# Tuning a minibinder against a CENP-V/GFA domain-containing protein

A phenylalanine on a helix near the C-terminus marks this site on the target, a CENP-V/GFA domain-containing protein. A tyrosine sits one turn away, with arginines flanking the pair. All structures and outcomes here come from computed predictions, and no affinity has been measured.

Target sequence: MSDFQTETTPTARKQHKCCECYGVIGPGQKYQLITGSWDGDMDTFKTCIPCVEARTWATAQPEWGGDGEHLYYFGRLDVDLADLAPEIRSQDGRRFHAYRLQALMSRRRNAGRASRAAA

Starting binder: PRRGRRAGGPATPEEARLAAERRRYGHIRVTEDDLATVADQLRRGDVNEDIAWFAAIFRRRLLAYMRRHQ

The two are predicted to dock like this:
């Protein structure tokens, strides 16, 4: 079977963890579900809507570079944003948007960590 | 590489909150050019949501920069 992926946007029935920020996807919240096959292995990735929006924005920037094979890899968004921001000129407001997206991911990660520790 | 602890006495509640927020965003690599850009936009009154957020979060570094270049 060749590589493939499918995408849906379900509503969570239970708590899930975002693969990008590690924040909480709670019951009743929509999220991106991607299921696919890479190198013969089936994998599933769940991404909160804010991280989907951030990845969509980041991959649309002229300074964004993939590895020549894939546009992005799941689980790397925070590193990828950190690598993207310095490539955008400091006089360009898009650079500060990248900083803010990193910060929002960090806030969700910390909130998720606190939530799971309390459970 | 480990960052050193800052020397000093007890912070005010506001200073403590800002320091904690700064530690949470230590992965954001702020440059001198970033600080110059924000200082210029604040001077001109050309402040959008991202600039306002940056100025609030990195206030201490921004003020130190502005003092050095006044």
């Amino acid at each position: 079977m060749s590589d493939f992926q499918t995408e849906t946007t379900p509503t969570a029935r239970k708590q899930h963890k975002c693969c990008e920020c590690y924040g909480v996807i709670g019951p009743g919240q929509k999220y991106q579900l991607i299921t696919g096959s890479w190198d013969g292995d089936m994998d599933t990735f769940k991404t909160c809507i804010p991280c989907v929006e951030a990845r969509t924005w980041a991959t649309a920037q002229p300074e964004w570079g993939g590895d020549g094979e894939h546009l992005y890899y799941f689980g790397r968004l925070d590193v990828d944003l950190a690598d993207l921001a310095p490539e955008i000129r400091s006089q360009d407001g898009r650079r500060f948007h990248a900083y803010r997206l990193q910060a929002l991911m960090s806030r969700r990660r910390n909130a998720g960590r606190a939530s799971r520790a309390a459970a | 590489p480990r960052r050193g602890r800052r020397a000093g006495g007890p912070a005010t509640p506001e200073e403590a909150r800002l320091a904690a927020e700064r530690r949470r965003y230590g992965h954001i690599r702020v440059t001198e050019d970033d600080l110059a850009t924000v200082a210029d936009q604040l001077r001109r009154g050309d402040v959008n949501e991202d600039i306002a957020w940056f100025a609030a979060i990195f206030r201490r570094r921004l003020l130190a920069y502005m003092r050095r270049h006044q």

The 70-residue binder surrounds that phenylalanine, target F96, with its second and third helices, while its first helix reaches target Y99 and Q102. Mutations are always in the binder, and each round is built on and compared with the best design so far.

## Round 1: I28V+D50E

Binder I28, in helix 1, rests against target Y99 and Q102. D50, in helix 3, touches target F96, hydrogen-bonds to H97 and forms a salt bridge with R100.

Predicted binding is reduced, and the model finds no reliable placement for the binder. Both changes are conservative, so side-chain length may matter at one or both positions.

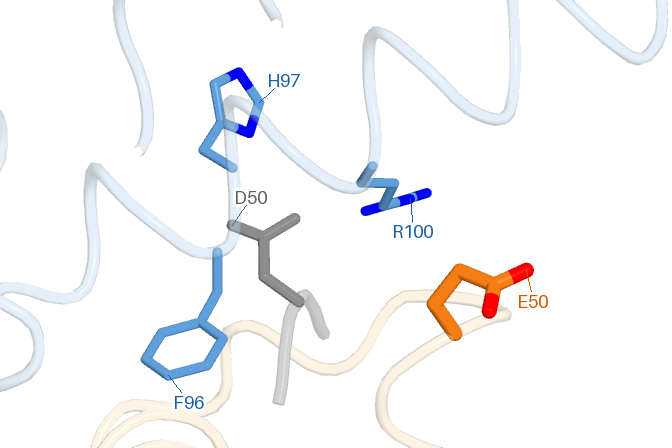
D50E overlaid on the earlier pose, with the old side chain gray, the new one orange, and target F96, H97 and R100 blue. The close-ups each come from a single predicted structure, whose polar contacts are dashed; only those that persist from model to model count as bonds in the text.

## Round 2: D33Q+D34S

In helix 2, D33 grazes target S90, while D34 pairs with target R95, touches F96 and hydrogen-bonds to Y99.

The mutations are expected to hurt. No convincing complex emerges, plausibly because a short, neutral serine cannot replace the salt bridge.

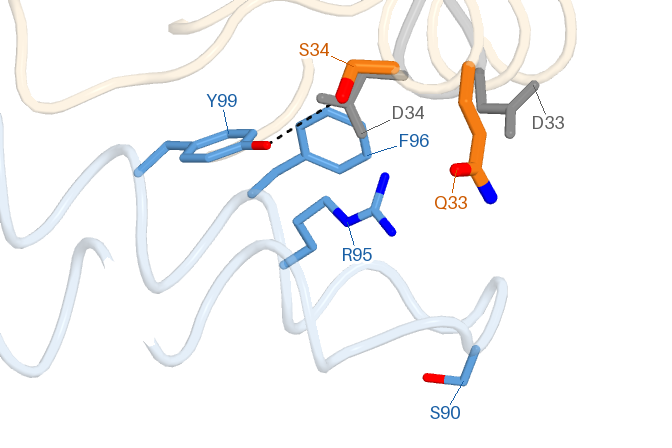
D33Q+D34S beside target S90, R95, F96 and Y99.

## Round 3: V38S+D50F

V38 in helix 2 and D50 both lie against target F96, and D50 also engages H97 and R100.

By the model, this variant is less likely to bind, and its placement is uncertain. Serine probably gives F96 poorer hydrophobic cover, and phenylalanine cannot supply aspartate's polar bonds.

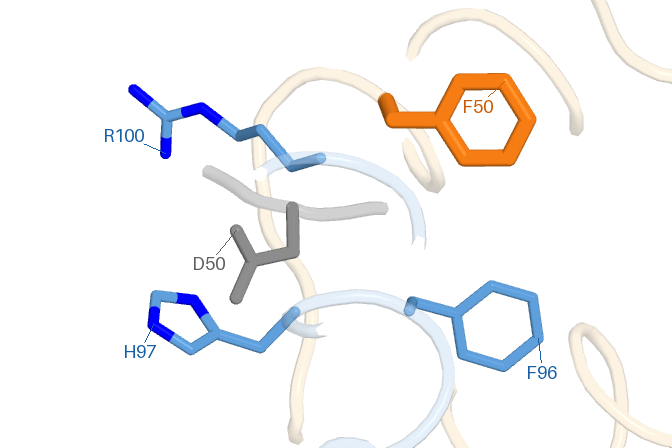
D50F overlaid on the earlier pose, with target F96, H97 and R100.

## Round 4: Q41R+R60Y

Neither Q41 in helix 2 nor R60 in helix 3 makes consistent contact with the target.

Predicted binding is greatly improved, and both mutations carry forward. R41 only brushes target G93, and Y60 has no stable partner. The binder shifts, with its W53 trading target Y99 and A103 for L104 and R107. These contacts don't explain the gain or show which mutation is responsible.

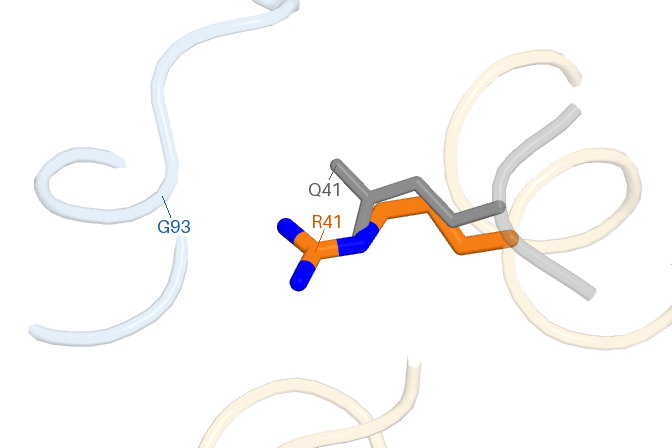
Q41R beside target G93.

## Round 5: I28V+E49D

I28 now touches target Y99, Q102 and A103. E49, in helix 3, forms a salt bridge with target R100.

The pair is predicted to be very damaging. V28 loses A103 and D49 hardly reaches R100, suggesting that the smaller side chains fall short of their partners.

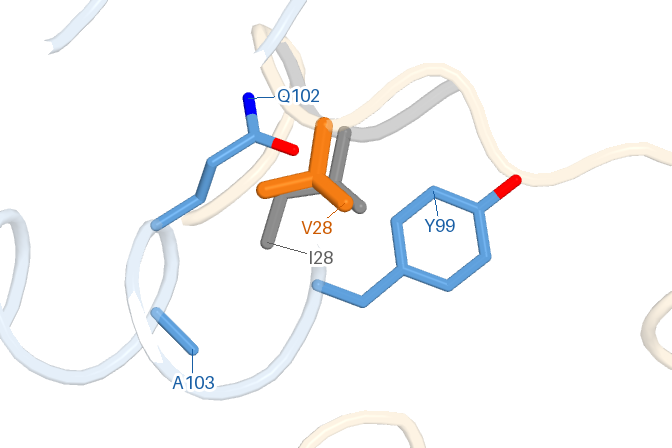
I28V with target Y99, Q102 and A103.

## Round 6: Y25L+D34M

Y25 in helix 1 leans on target A103, and D34 engages target R95, F96 and Y99.

Predicted binding drops sharply, leaving no dependable pose to inspect. Methionine, like serine in round 2, lacks the carboxylate that bonds to R95 and Y99. That is a likely cause, though Y25L may contribute.

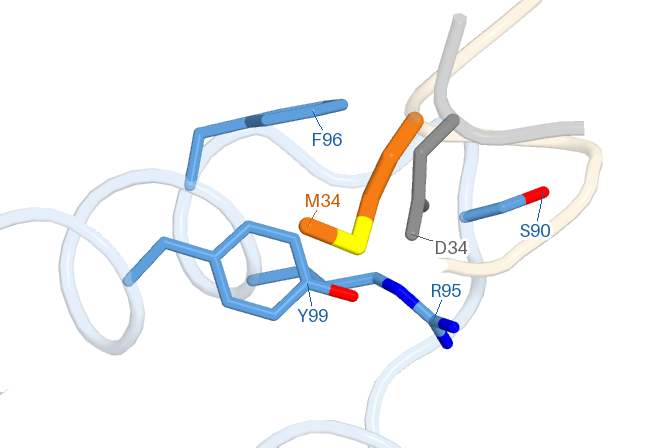
D34M overlaid on the earlier pose, with target S90, R95, F96 and Y99.

## Round 7: I28M+E49D

The residues replaced are again I28, against target Y99, Q102 and A103, and E49, paired with target R100.

This combination is expected to hurt badly. The binder moves, and both M28 and binder Y25 lose A103. D49 keeps the salt bridge this time, so a broken charge pair cannot explain both this result and round 5. Poorer packing around A103 may play a part.

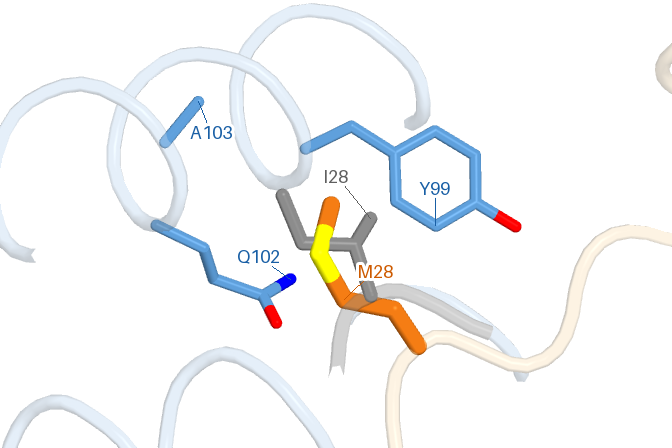
I28M with target Y99, Q102 and A103.

## Round 8: T31D+W53D

T31, in the loop after helix 1, skims target R95. W53 in helix 3 spreads across target R100, L104 and R107.

The model makes this variant much less likely to bind. D31 pairs with R95 and D53 with R100, but binder E49 loses its hold on R100. The new charge pairs apparently cannot make up for that and for tryptophan's broad surface.

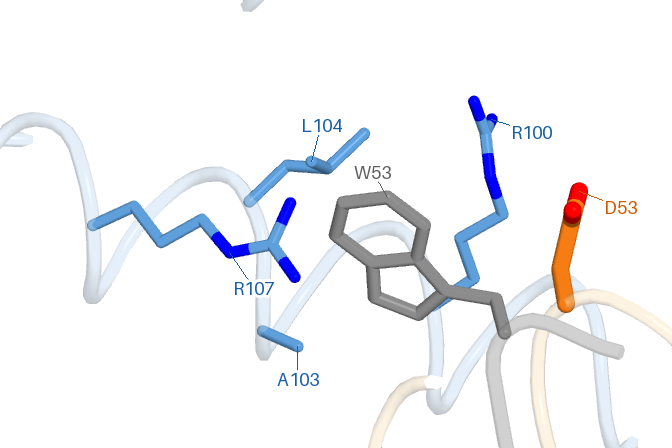
W53D with target R100, A103, L104 and R107.

## Round 9: D50Y+I51V

These helix 3 neighbours both touch target F96, with D50 also bonding to H97 and R100.

Predicted binding is greatly reduced. Y50 lies against target G93, F96 and H97 without either polar bond, and V51 falls away from F96. As in round 3, an aromatic ring seems a poor substitute for this aspartate.

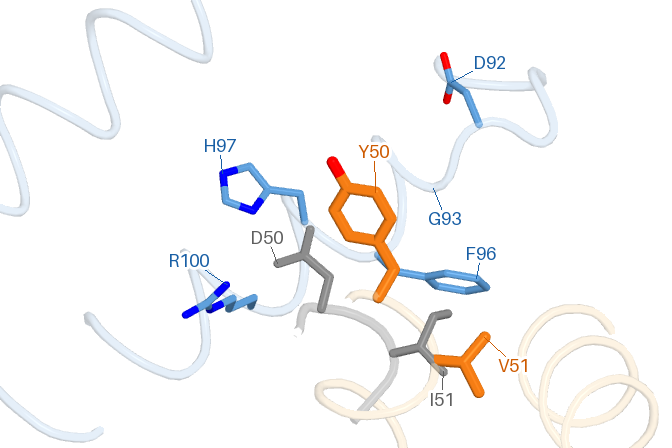
D50Y+I51V with target D92, G93, F96, H97 and R100.

## Round 10: R29W+D33Y

Loop residue R29 hydrogen-bonds through its backbone to target Y99, and D33 lightly touches target S90.

The changes are predicted to be highly damaging. Both contacts survive in a shifted pose, so the local interactions offer no clear explanation.

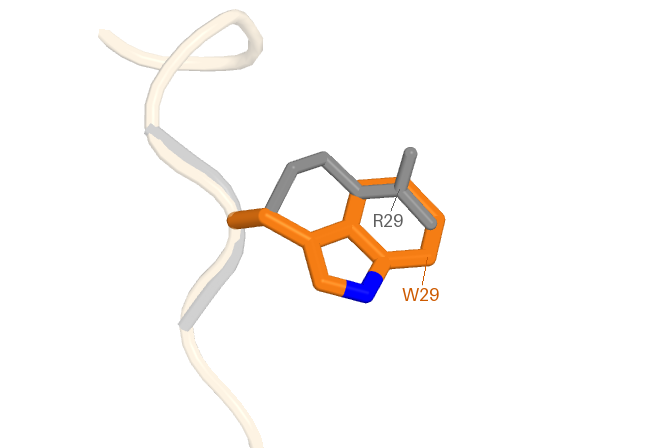
R29W, with no target residue close enough to draw.

## Round 11: Y25L+T37I

Y25 contacts target A103, while T37 in helix 2 sits against target F96.

This variant is less likely to bind, by the model. I37 keeps F96, but L25 leaves the target, and binder I28 also loses A103. The binder's N-terminal region picks up target L71, F74 and V79 in a shifted pose, apparently without compensating.

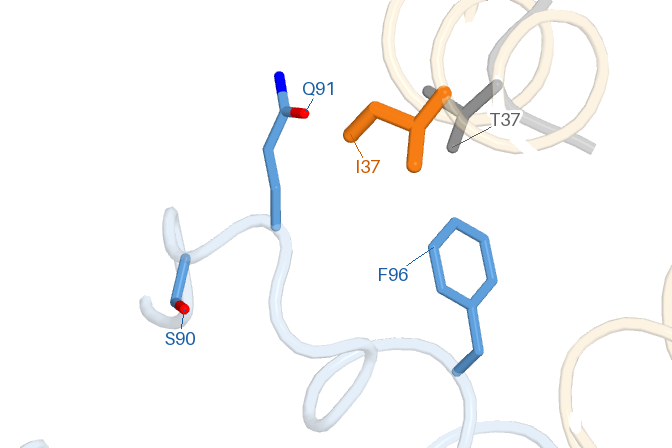
T37I with target S90, Q91 and F96.

## Round 12: H27F+I28L

At the end of helix 1, H27 just reaches target Q102 and S106, and I28 contacts target Y99, Q102 and A103.

The pair is expected to help, and it joins Q41R+R60Y in the best design so far. F27 settles against Q102 and S106, while L28 keeps Y99 and Q102. Binder W53 returns to target Y99, leaving L104 and R107. The phenyl ring probably covers this edge of the site more fully. L28 gives up A103, so that contact appears dispensable here.

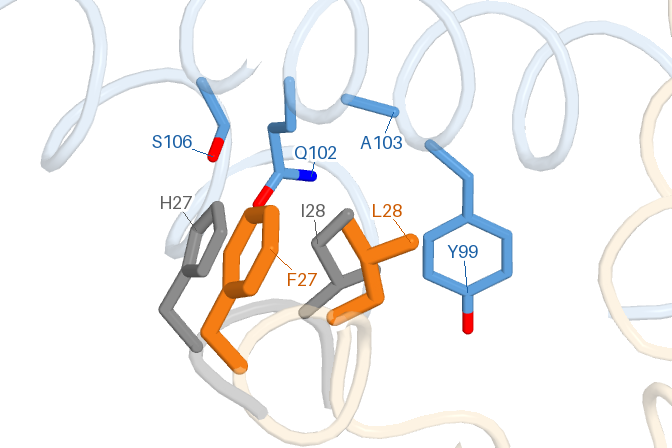
H27F+I28L with target Y99, Q102, A103 and S106.

## Round 13: F27N+V38F

F27 covers target Q102 and S106, and V38 abuts target F96.

Predicted binding falls steeply, with no trustworthy pose. Asparagine may offer too little surface, while phenylalanine at 38 may crowd F96.

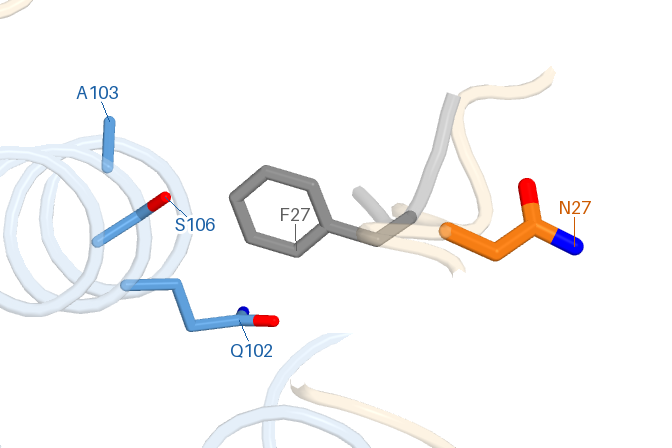
F27N with target Q102, A103 and S106.

## Round 14: G9D+D46E

G9 and D46 sit in binder loops without lasting target contacts.

Predicted binding is essentially unchanged, and neither mutation is kept. The new residues also stay clear of the target, which probably explains the tolerance.

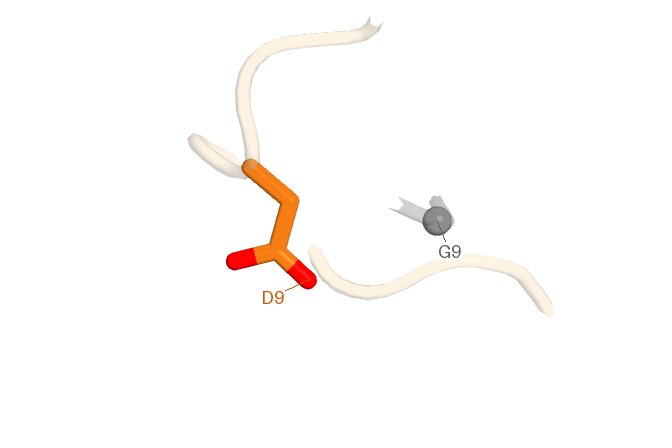
G9D, with the old binder overlaid on the new pose and no target residue close enough to draw.

## Round 15: E21R+E49D

E21 in helix 1 has no regular target partner, whereas E49 pairs with target R100.

These mutations are predicted to be damaging. R21 finds no partner either, D49 only grazes R100, and binder F27 loses target Q102 as the pose changes. All three variants with E49D fare worse, hinting that glutamate's reach matters, although none isolates it.

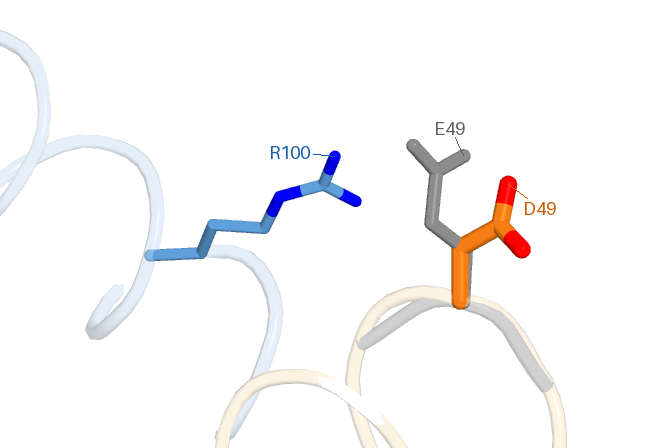
E49D beside target R100.

## Round 16: E49Y+W53V

E49 and W53 both contact target R100, and W53 also covers Y99 and A103.

The model expects this to hurt severely. Both replacements touch R100 in a shifted pose, but the salt bridge is gone and V53 reaches neither Y99 nor A103. Lost charge and lost surface are both plausible causes.

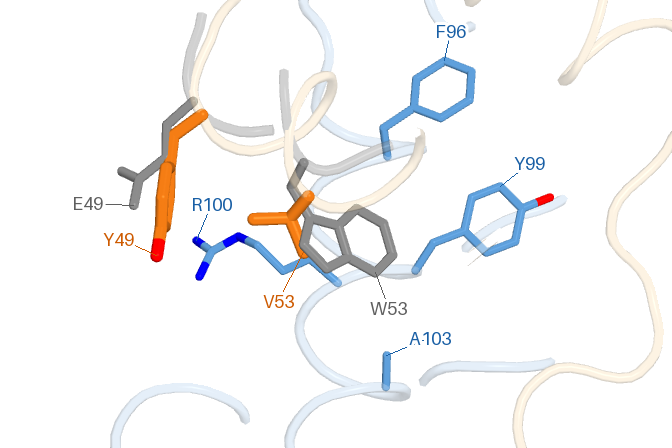
E49Y+W53V with target F96, Y99, R100 and A103.

## Round 17: L28I+V30Q

L28 and loop residue V30 both press on target Y99, with L28 also meeting Q102.

Binding becomes far less likely, by the model. I28 keeps only Y99, Q30 scarcely touches it, and binder F27 slips off target Q102 and S106. Either isoleucine's different branching or the polar glutamine could be displacing this end of helix 1.

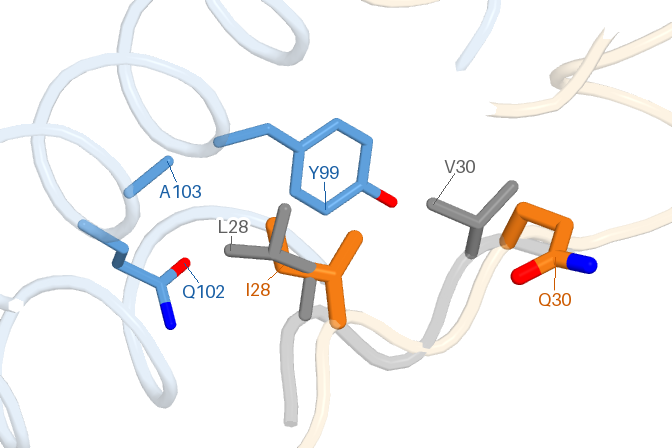
L28I+V30Q with target Y99, Q102 and A103.

## Round 18: G9D+F27H

G9 has no steady partner, while F27 lies against target Q102 and S106.

Predicted binding is reduced. H27 hydrogen-bonds to S106 but loses the packing. Because G9D appears tolerated in round 14, F27H is the likelier cause, suggesting that nonpolar coverage is worth more here than the hydrogen bond.

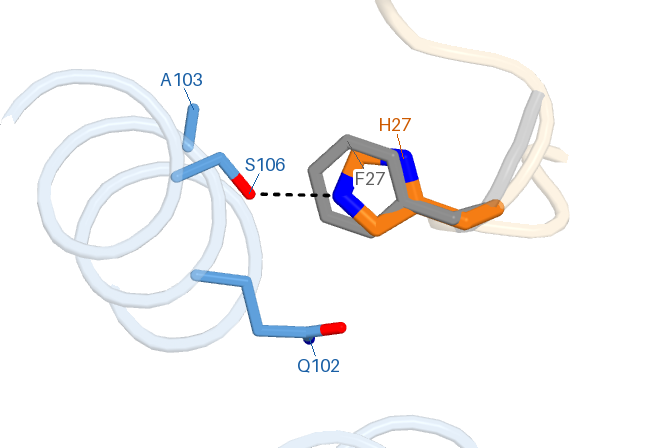
F27H with target Q102, A103 and S106.

## The final design and what the target wants

The best design overall comes from round 12 and carries H27F+I28L+Q41R+R60Y. Its predicted binding is greatly improved over the start, and its interface is modelled with confidence.

Final sequence: PRRGRRAGGPATPEEARLAAERRRYGFLRVTEDDLATVADRLRRGDVNEDIAWFAAIFRYRLLAYMRRHQ

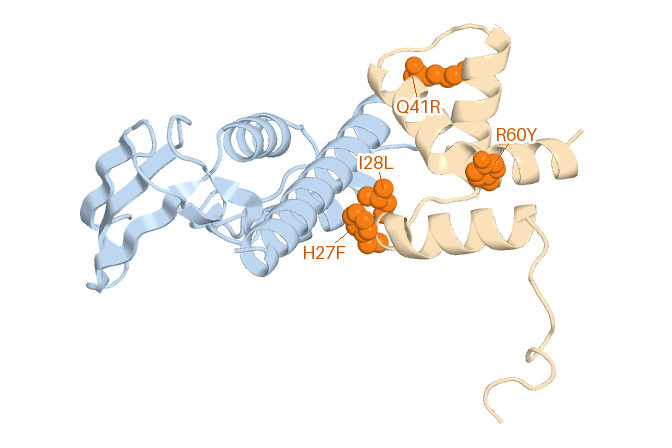
The final complex, with the target pale blue, the binder pale orange and side chains that differ from the start as orange spheres.

The predictions favor hydrophobic cover for the target's two aromatic rings: binder T37, V38, I51 and F54 around F96, and binder L28, V30, W53 and F54 around Y99. Large rings suit the edges, with F27 over target Q102 and S106, and W53 across target R100 and A103. Acidic side chains complete the interface, with D34 bonding to target S90, R95 and Y99, D50 to target H97 and R100, and E49 to R100. R41 and Y60 are favored as a pair, for reasons the contacts leave open.

Since the mutations come in pairs, advice on single positions is inference. Still, the predictions argue against neutralizing or resizing those three acids, shrinking W53, or putting polar residues at binder positions 27, 30 and 38. They also give little reason to trade established packing for a new salt bridge or hydrogen bond.